Interviewer: An aspartate on a helix of cyanobacterial ferredoxin-1 meets three side chains of our starting nanobody at once.

The target sequence is: MTVYQVRLINEAQGLDCTIPVPDDQYILDIAKDNGIRLPSGCEQGDCSVCVAKLLNGQVDQREQKFLRPAEIALGYTVTCVAYPRSDCTLYTHQEQVLYQSSLYHQPNSD

The 113-residue nanobody starts as: DVQLVESGGGLVQPGGSLRLSCAASESIFSGNAMAWYRQGPGEQRELVAVIYITGRAFYADSVKGRFTISRDNAKNMVYLLMSNLRPEDTAVYYCNRGLRLPWGQGTQVTVSS

Predicted starting complex, target first:
Amino acid sequence: MTVYQVRLINEAQGLDCTIPVPDDQYILDIAKDNGIRLPSGCEQGDCSVCVAKLLNGQVDQREQKFLRPAEIALGYTVTCVAYPRSDCTLYTHQEQVLYQSSLYHQPNSD
Amino acid sequence: DVQLVESGGGLVQPGGSLRLSCAASESIFSGNAMAWYRQGPGEQRELVAVIYITGRAFYADSVKGRFTISRDNAKNMVYLLMSNLRPEDTAVYYCNRGLRLPWGQGTQVTVSS
Repeated sequence: MTVYQVRLINEAQGLDCTIPVPDDQYILDIAKDNGIRLPSGCEQGDCSVCVAKLLNGQVDQREQKFLRPAEIALGYTVTCVAYPRSDCTLYTHQEQVLYQSSLYHQPNSD
Repeated sequence: DVQLVESGGGLVQPGGSLRLSCAASESIFSGNAMAWYRQGPGEQRELVAVIYITGRAFYADSVKGRFTISRDNAKNMVYLLMSNLRPEDTAVYYCNRGLRLPWGQGTQVTVSS
């Protein structure tokens, strides 16, 4: 079992915490076990409520079913089904930002 | 300021038991996960167990079923109950909040006949 340091940041939420997350556990679940309140919805990788943005490091979210490959490439992370694969930093509460930055949501209408 | 103090180590025969204790400052303990690590001679430091503020715990495969981590949030204490000890459990044991720093002095556990 490897444990990675996962930093969760959102200045508007008053959040800057680093937690140890086992590499076989979801980041959202361990945040809850550490008393950190993050947005959660379906918890099955099927929605965007728990989405964060990966600022550095690596995650494995092979079970996610909501994000398109381009959004994953931009760092969007479905934390309810994301395992850490390195020490990493996540910017939390990114659902609205995701919808505004979607590569497939009428990119020429803005 | 003393932030972490491990104690309870010693010399024990194979199959024996020991209970390690860690006294942590409130700034280290409060609101944080706590963990035990160990480092054997010539080896890298390895995670043994981690416990979160909810009491949920995870263990390295090498110690599952033999070791139990616990915490007392009122006293800022973390414990490691080690049972059925083996010579390969010989190491310096450290408690930590599962992050890179800080580290205490550790407590030596030696399992030998």

How is the site arranged around that aspartate?

Designer: Numbering each chain sequentially, without an antibody scheme, it is target D33, met by Y52, T54 and R56 of the binder's CDR2 loop. CDR1 reaches target P20 and N34, CDR3 reaches target Q5, T18 and D87, and framework L47 rests against target M1 and V3. All structures and binding effects here are computational judgments from a structure prediction model, not measurements.

Interviewer: The first mutant combines I53V and A57S in CDR2. What happens?

Designer: Binder I53 lies against target N34, while A57 has no steady target contact. Computed binding goes down sharply, and no reliable pose emerges. This pair alone cannot tell us which substitution is responsible.

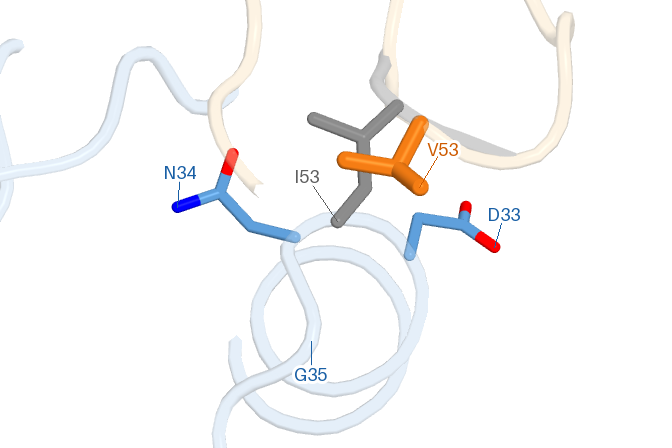
I53V beside target D33, N34 and G35, with the old side chain gray, the new one orange and target residues blue. The close-ups each come from a single predicted structure, whose polar contacts are dashed; a bond that most other predictions lack is treated as absent in the text.

Interviewer: What about A57S with F58L?

Designer: The binder's F58 ring spans target M1, P22, Q25 and I30. This mutant ranks far lower than the parent sequence and cannot be placed confidently. Leucine may fit that patch poorly, but A57S clouds the comparison.

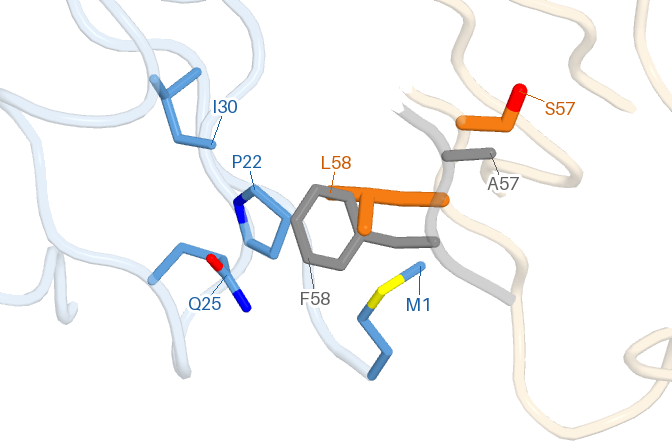
F58L and A57S, with target M1, P22, Q25 and I30.

Interviewer: And A57S alone?

Designer: Although the alanine has no lasting partner on the target, the modelled interface deteriorates. Serine finds no partner either, and binder R100 loses its contact with target Q5 and its salt bridge to D87. That suggests an indirect shift in how the nanobody sits.

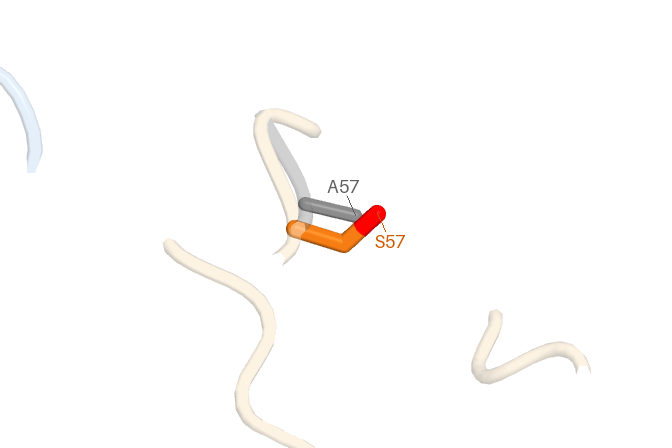
A57S, with no target residue close enough to draw.

Interviewer: What does S30R do in CDR1?

Designer: Binder S30 also lacks a steady target contact. Arginine is predicted to impair binding severely, leaving the pose uncertain. The contacts do not explain this result.

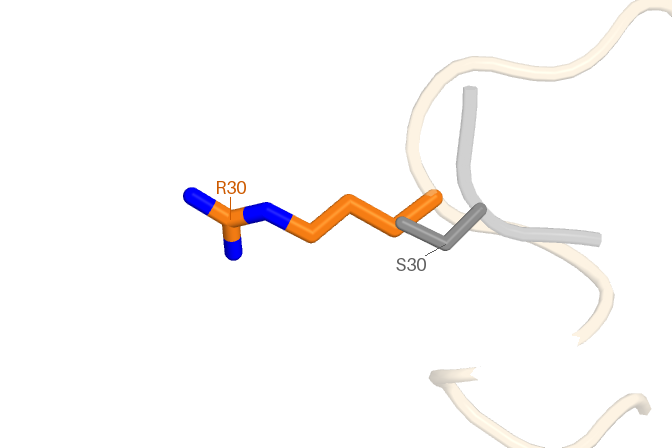
S30R, with no target residue near enough to show.

Interviewer: How does Y52V fare?

Designer: Binder Y52 hydrogen-bonds to the backbone of target P20 and nestles against P20, I30 and D33. The valine mutant is a much poorer predicted binder, with no dependable pose. Valine has neither the ring's reach nor the hydroxyl, so it probably gives up both roles.

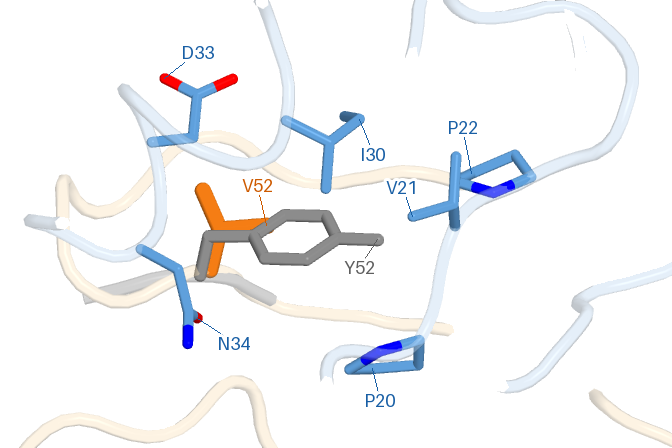
Y52V overlaid on the parent pose, with target P20, V21, P22, I30, D33 and N34.

Interviewer: And G31V?

Designer: Binder G31 just grazes target N34. With valine, computed binding drops steeply and the placement becomes unreliable. Glycine allows backbone angles that a branched residue resists, which may matter in this loop.

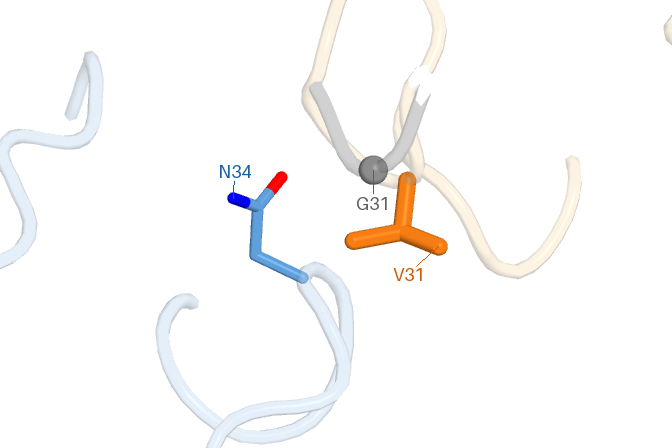
G31V overlaid on the parent pose, beside target N34.

Interviewer: Suppose Y52D comes with T54Y?

Designer: Besides the tyrosine, this replaces binder T54, which touches and hydrogen-bonds to target D33. The mutant ranks far lower, without a credible pose. A new carboxylate could repel D33, and a ring at 54 could crowd the helix, but the effects are not separated.

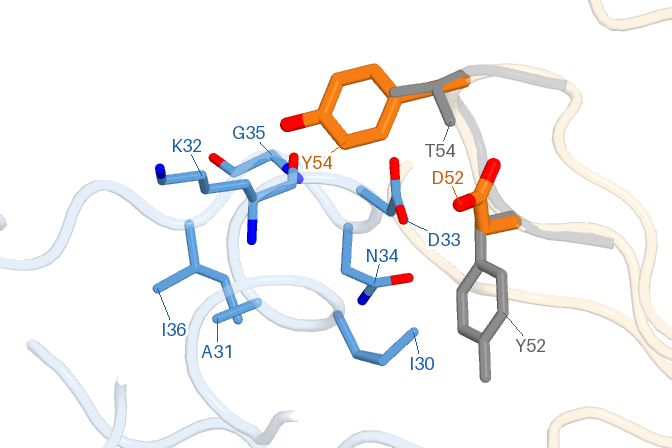
Y52D and T54Y overlaid on the parent pose, with target I30, A31, K32, D33, N34, G35 and I36.

Interviewer: What about G98Y in CDR3?

Designer: Binder G98 lightly brushes target Q5 and P20. The modelled interface deteriorates badly, and no clear arrangement remains. There may be too little room for a ring where the loop passes the target's strands.

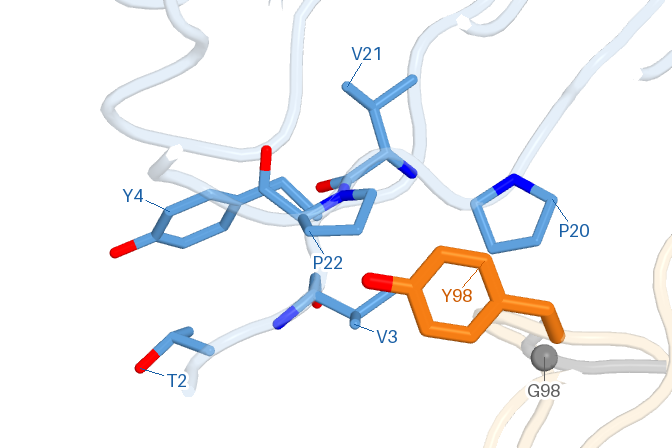
G98Y overlaid on the parent pose, with target T2, V3, Y4, P20, V21 and P22.

Interviewer: What happens when I53V is paired with L101G?

Designer: Binder I53 leans on target N34, and L101 in CDR3 has no consistent target contact. Computed binding goes up, and this becomes the parent sequence. V53 keeps the N34 contact and adds a backbone-to-backbone hydrogen bond with target D33, while G101 remains without a partner. CDR2 may sit more snugly on the helix, or glycine may relax CDR3. Neither substitution earns the credit alone, especially as I53V ranks far lower alongside A57S.

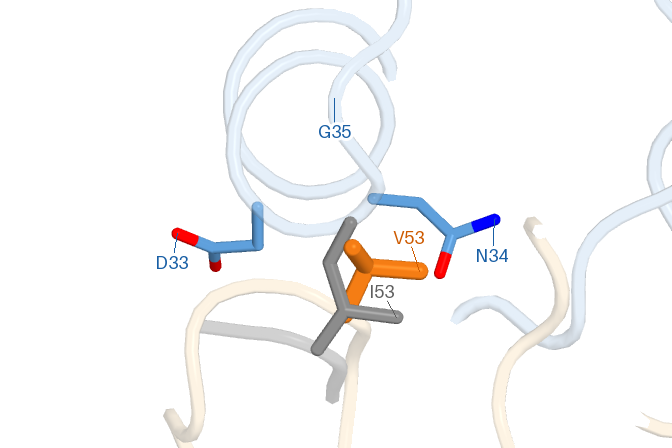
I53V, with target D33, N34 and G35.

Interviewer: From that parent sequence, what do T54Q and R97L do?

Designer: Binder T54 now rests on target D33 and makes two hydrogen bonds to its backbone, while R97 only skims target P20. The pair is predicted to impair binding greatly. Q54 keeps the packing and the bond between backbones but loses the other bond, and L97 has no steady contact. The missing threonine hydroxyl is a plausible cause, though R97 could also support the shape of CDR3.

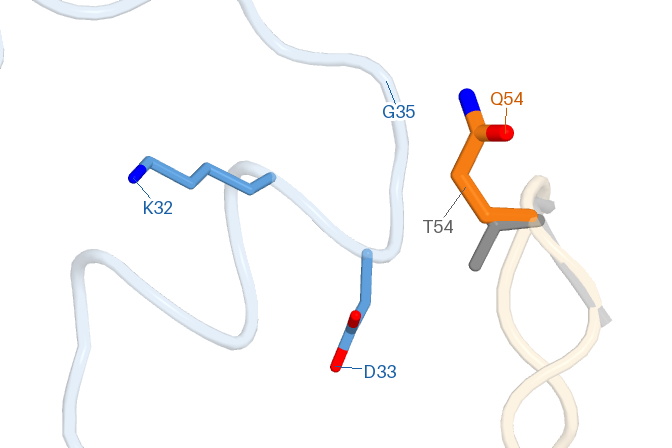
T54Q, with target K32, D33 and G35.

Interviewer: And F58I?

Designer: Binder F58 still covers target M1, P22, Q25 and I30. The modelled interface improves, so F58I joins the parent sequence. Isoleucine retains M1, P22 and Q25 while giving up I30, so touching more residues is not automatically better. Its compact, branched shape may suit this patch. Leucine appears only with A57S, which prevents a clean comparison of the two isomers.

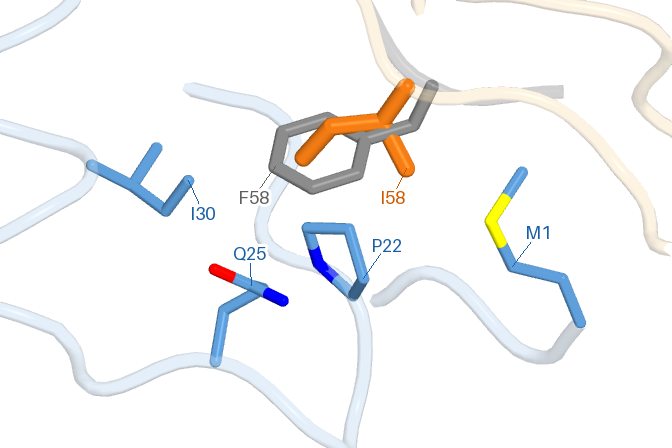
F58I, with target M1, P22, Q25 and I30.

Interviewer: What about G31R with Y52H?

Designer: The backbone of binder G31 now hydrogen-bonds to target N34, and Y52 touches N34 as well as its earlier partners. This is a far poorer predicted binder, with an unresolved pose. Histidine is aromatic but probably too short to reproduce tyrosine's hydrogen bond, and losing the glycine may add strain.

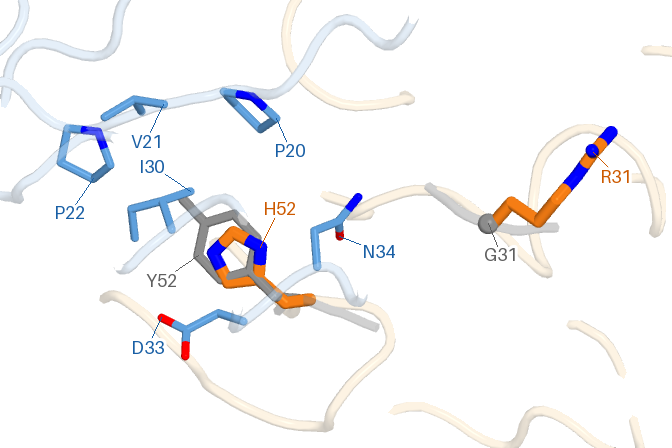
Y52H and G31R overlaid on the parent pose, with target P20, V21, P22, I30, D33 and N34.

Interviewer: How about Y52R with T54I?

Designer: Binder Y52 bonds to the target backbone at P20, and T54 does so at D33. Computed binding falls a long way, with no trustworthy placement. Arginine might seem a match for the acidic D33, but binder R56 already supplies that salt bridge, and isoleucine lacks threonine's hydroxyl. Either substitution could be responsible.

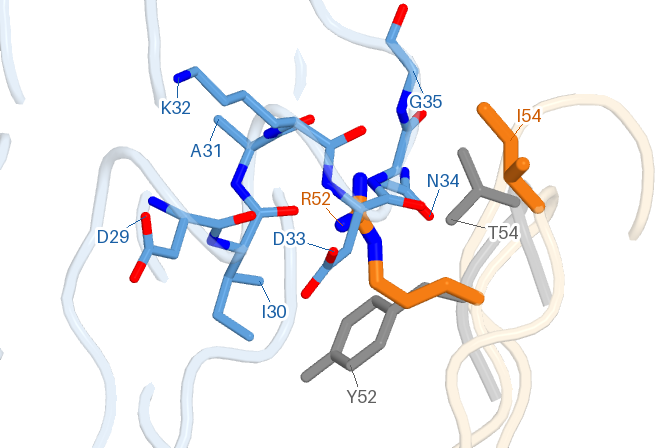
Y52R and T54I overlaid on the parent pose, with target D29, I30, A31, K32, D33, N34 and G35.

Interviewer: And Y52E with G98F?

Designer: Both original binder residues meet target P20, Y52 closely and G98 marginally. The mutant ranks much lower and finds no convincing pose. It plausibly combines two liabilities, an acid near target D33 and a ring where space is limited.

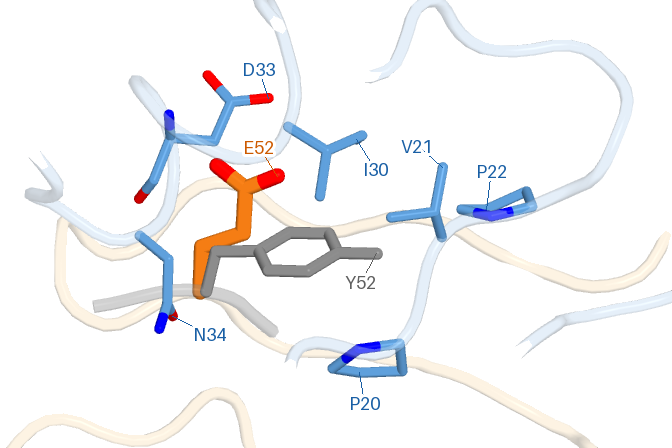
Y52E overlaid on the parent pose, with target P20, V21, P22, I30, D33 and N34.

Interviewer: What does L99Y do?

Designer: Binder L99 lies across the target's strand residues Q5 and T18. The modelled interface deteriorates sharply. Tyrosine keeps T18 and gains a hydrogen bond to its backbone, but loses Q5. Leucine's fit across both residues seems to be worth more than the added bond.

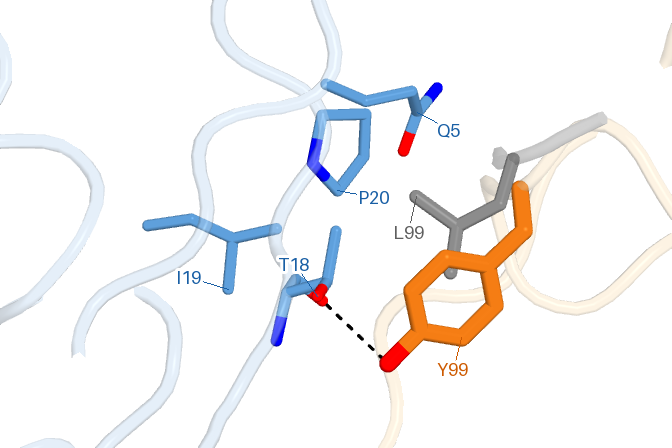
L99Y, with target Q5, T18, I19 and P20.

Interviewer: And N32G in CDR1?

Designer: Binder N32 makes only glancing contact with target N34. The substitution is predicted to impair binding. Glycine keeps that faint contact, but binder V53 loses a backbone hydrogen bond to N34 that is present in the parent sequence. The binder's asparagine may therefore help hold the neighboring loops in position.

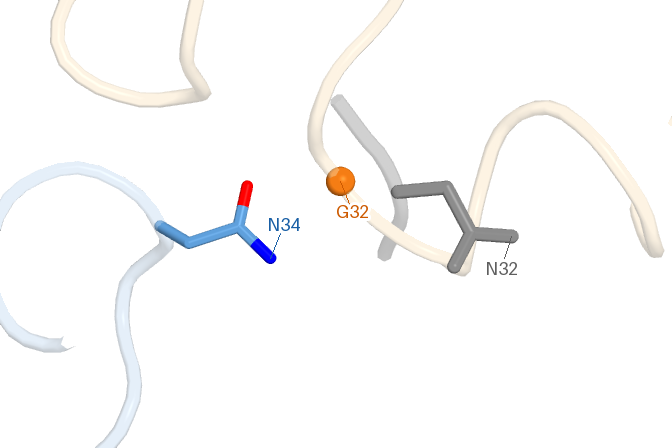
N32G beside target N34.

Interviewer: What comes of T54N with L99H?

Designer: Binder T54 holds target D33, and L99 spans target Q5 and T18. Computed binding goes down heavily, leaving no reliable pose to inspect. Asparagine changes the hydrogen-bonding geometry and histidine puts a polar ring in place of an aliphatic chain, so both patches may suffer.

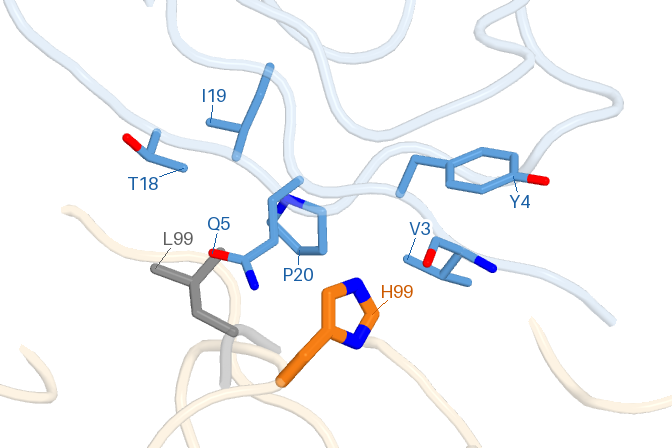
L99H overlaid on the parent pose, with target V3, Y4, Q5, T18, I19 and P20.

Interviewer: How does Y59M compare?

Designer: Binder Y59 scarcely reaches target M1. The mutant ranks about the same, and the parent sequence is retained. Methionine makes an equally faint contact, suggesting that the ring contributes little to this interface.

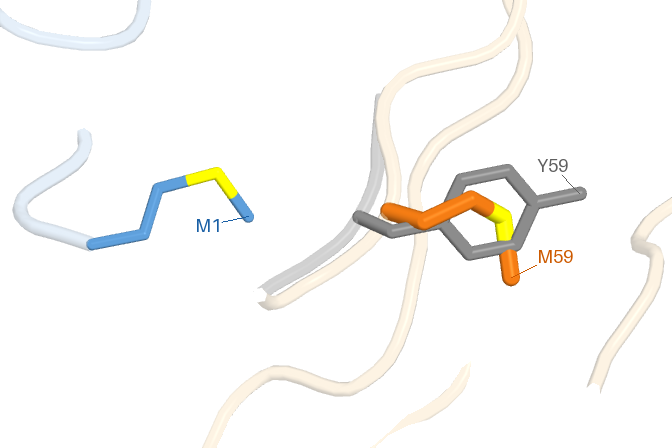
Y59M beside target M1.

Interviewer: And T54D with R100Y?

Designer: Binder T54 bonds to target D33, while R100 touches target Q5 and forms a salt bridge with D87. The result is a much poorer predicted binder whose placement is uncertain. An acid beside D33 could be repelled, and tyrosine cannot replace the charge facing D87, though their separate costs are unknown.

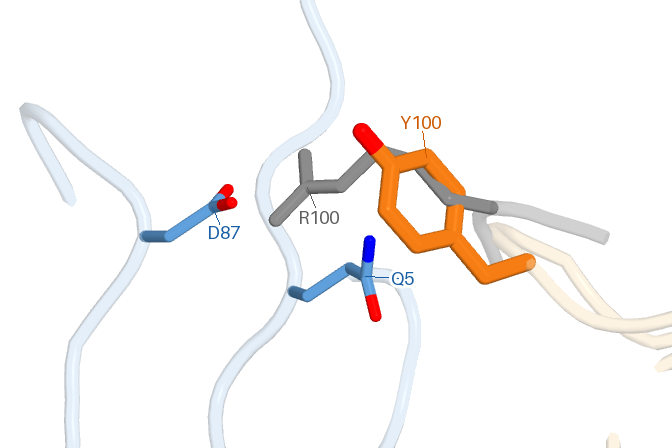
R100Y overlaid on the parent pose, with target Q5 and D87.

Interviewer: Which design ranks highest overall?

Designer: The one carrying I53V, F58I and L101G. It ranks far higher than the start, and its interface is predicted with confidence.

Its sequence is: DVQLVESGGGLVQPGGSLRLSCAASESIFSGNAMAWYRQGPGEQRELVAVIYVTGRAIYADSVKGRFTISRDNAKNMVYLLMSNLRPEDTAVYYCNRGLRGPWGQGTQVTVSS

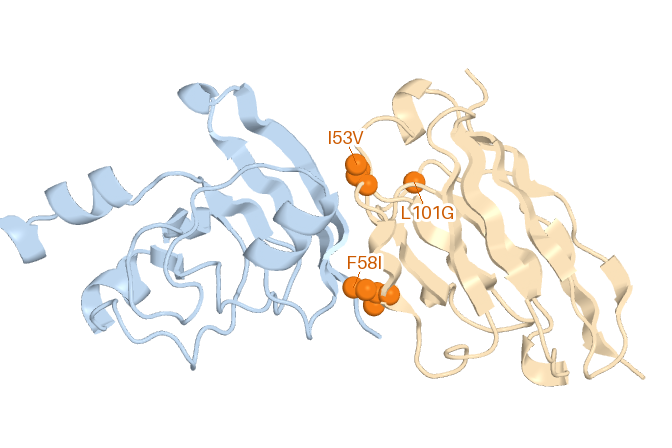
The whole final complex, with the target pale blue, the binder pale orange and side chains that differ from the start as orange spheres.

Interviewer: So what does this target want from a binder?

Designer: The predictions favor a close, hydrogen-bonded fit to the helix at target D33 and N34. The backbones of binder G31, A33 and V53 bond to N34, those of V53 and T54 bond to D33, and R56 pairs with D33's charge while bonding to target Q25. Tyrosine at binder position 52 bridges this helix and target P20, and every mutant replacing it ranks far lower. A small hydroxyl-bearing residue appears to suit position 54, although its replacements all come with a second substitution.

Around that center, the predictions favor aliphatic side chains of moderate size: binder L47 against target M1 and V3, I58 against target M1, P22 and Q25, and L99 across target Q5 and T18. They also favor keeping a positive charge at binder position 100, facing target D87. They argue against bulk at binder glycines 31 and 98, rings at 99, and acids facing target D33. Even binder S30, N32 and A57, with little or no direct contact, call for caution, because substituting them can lower computed binding too.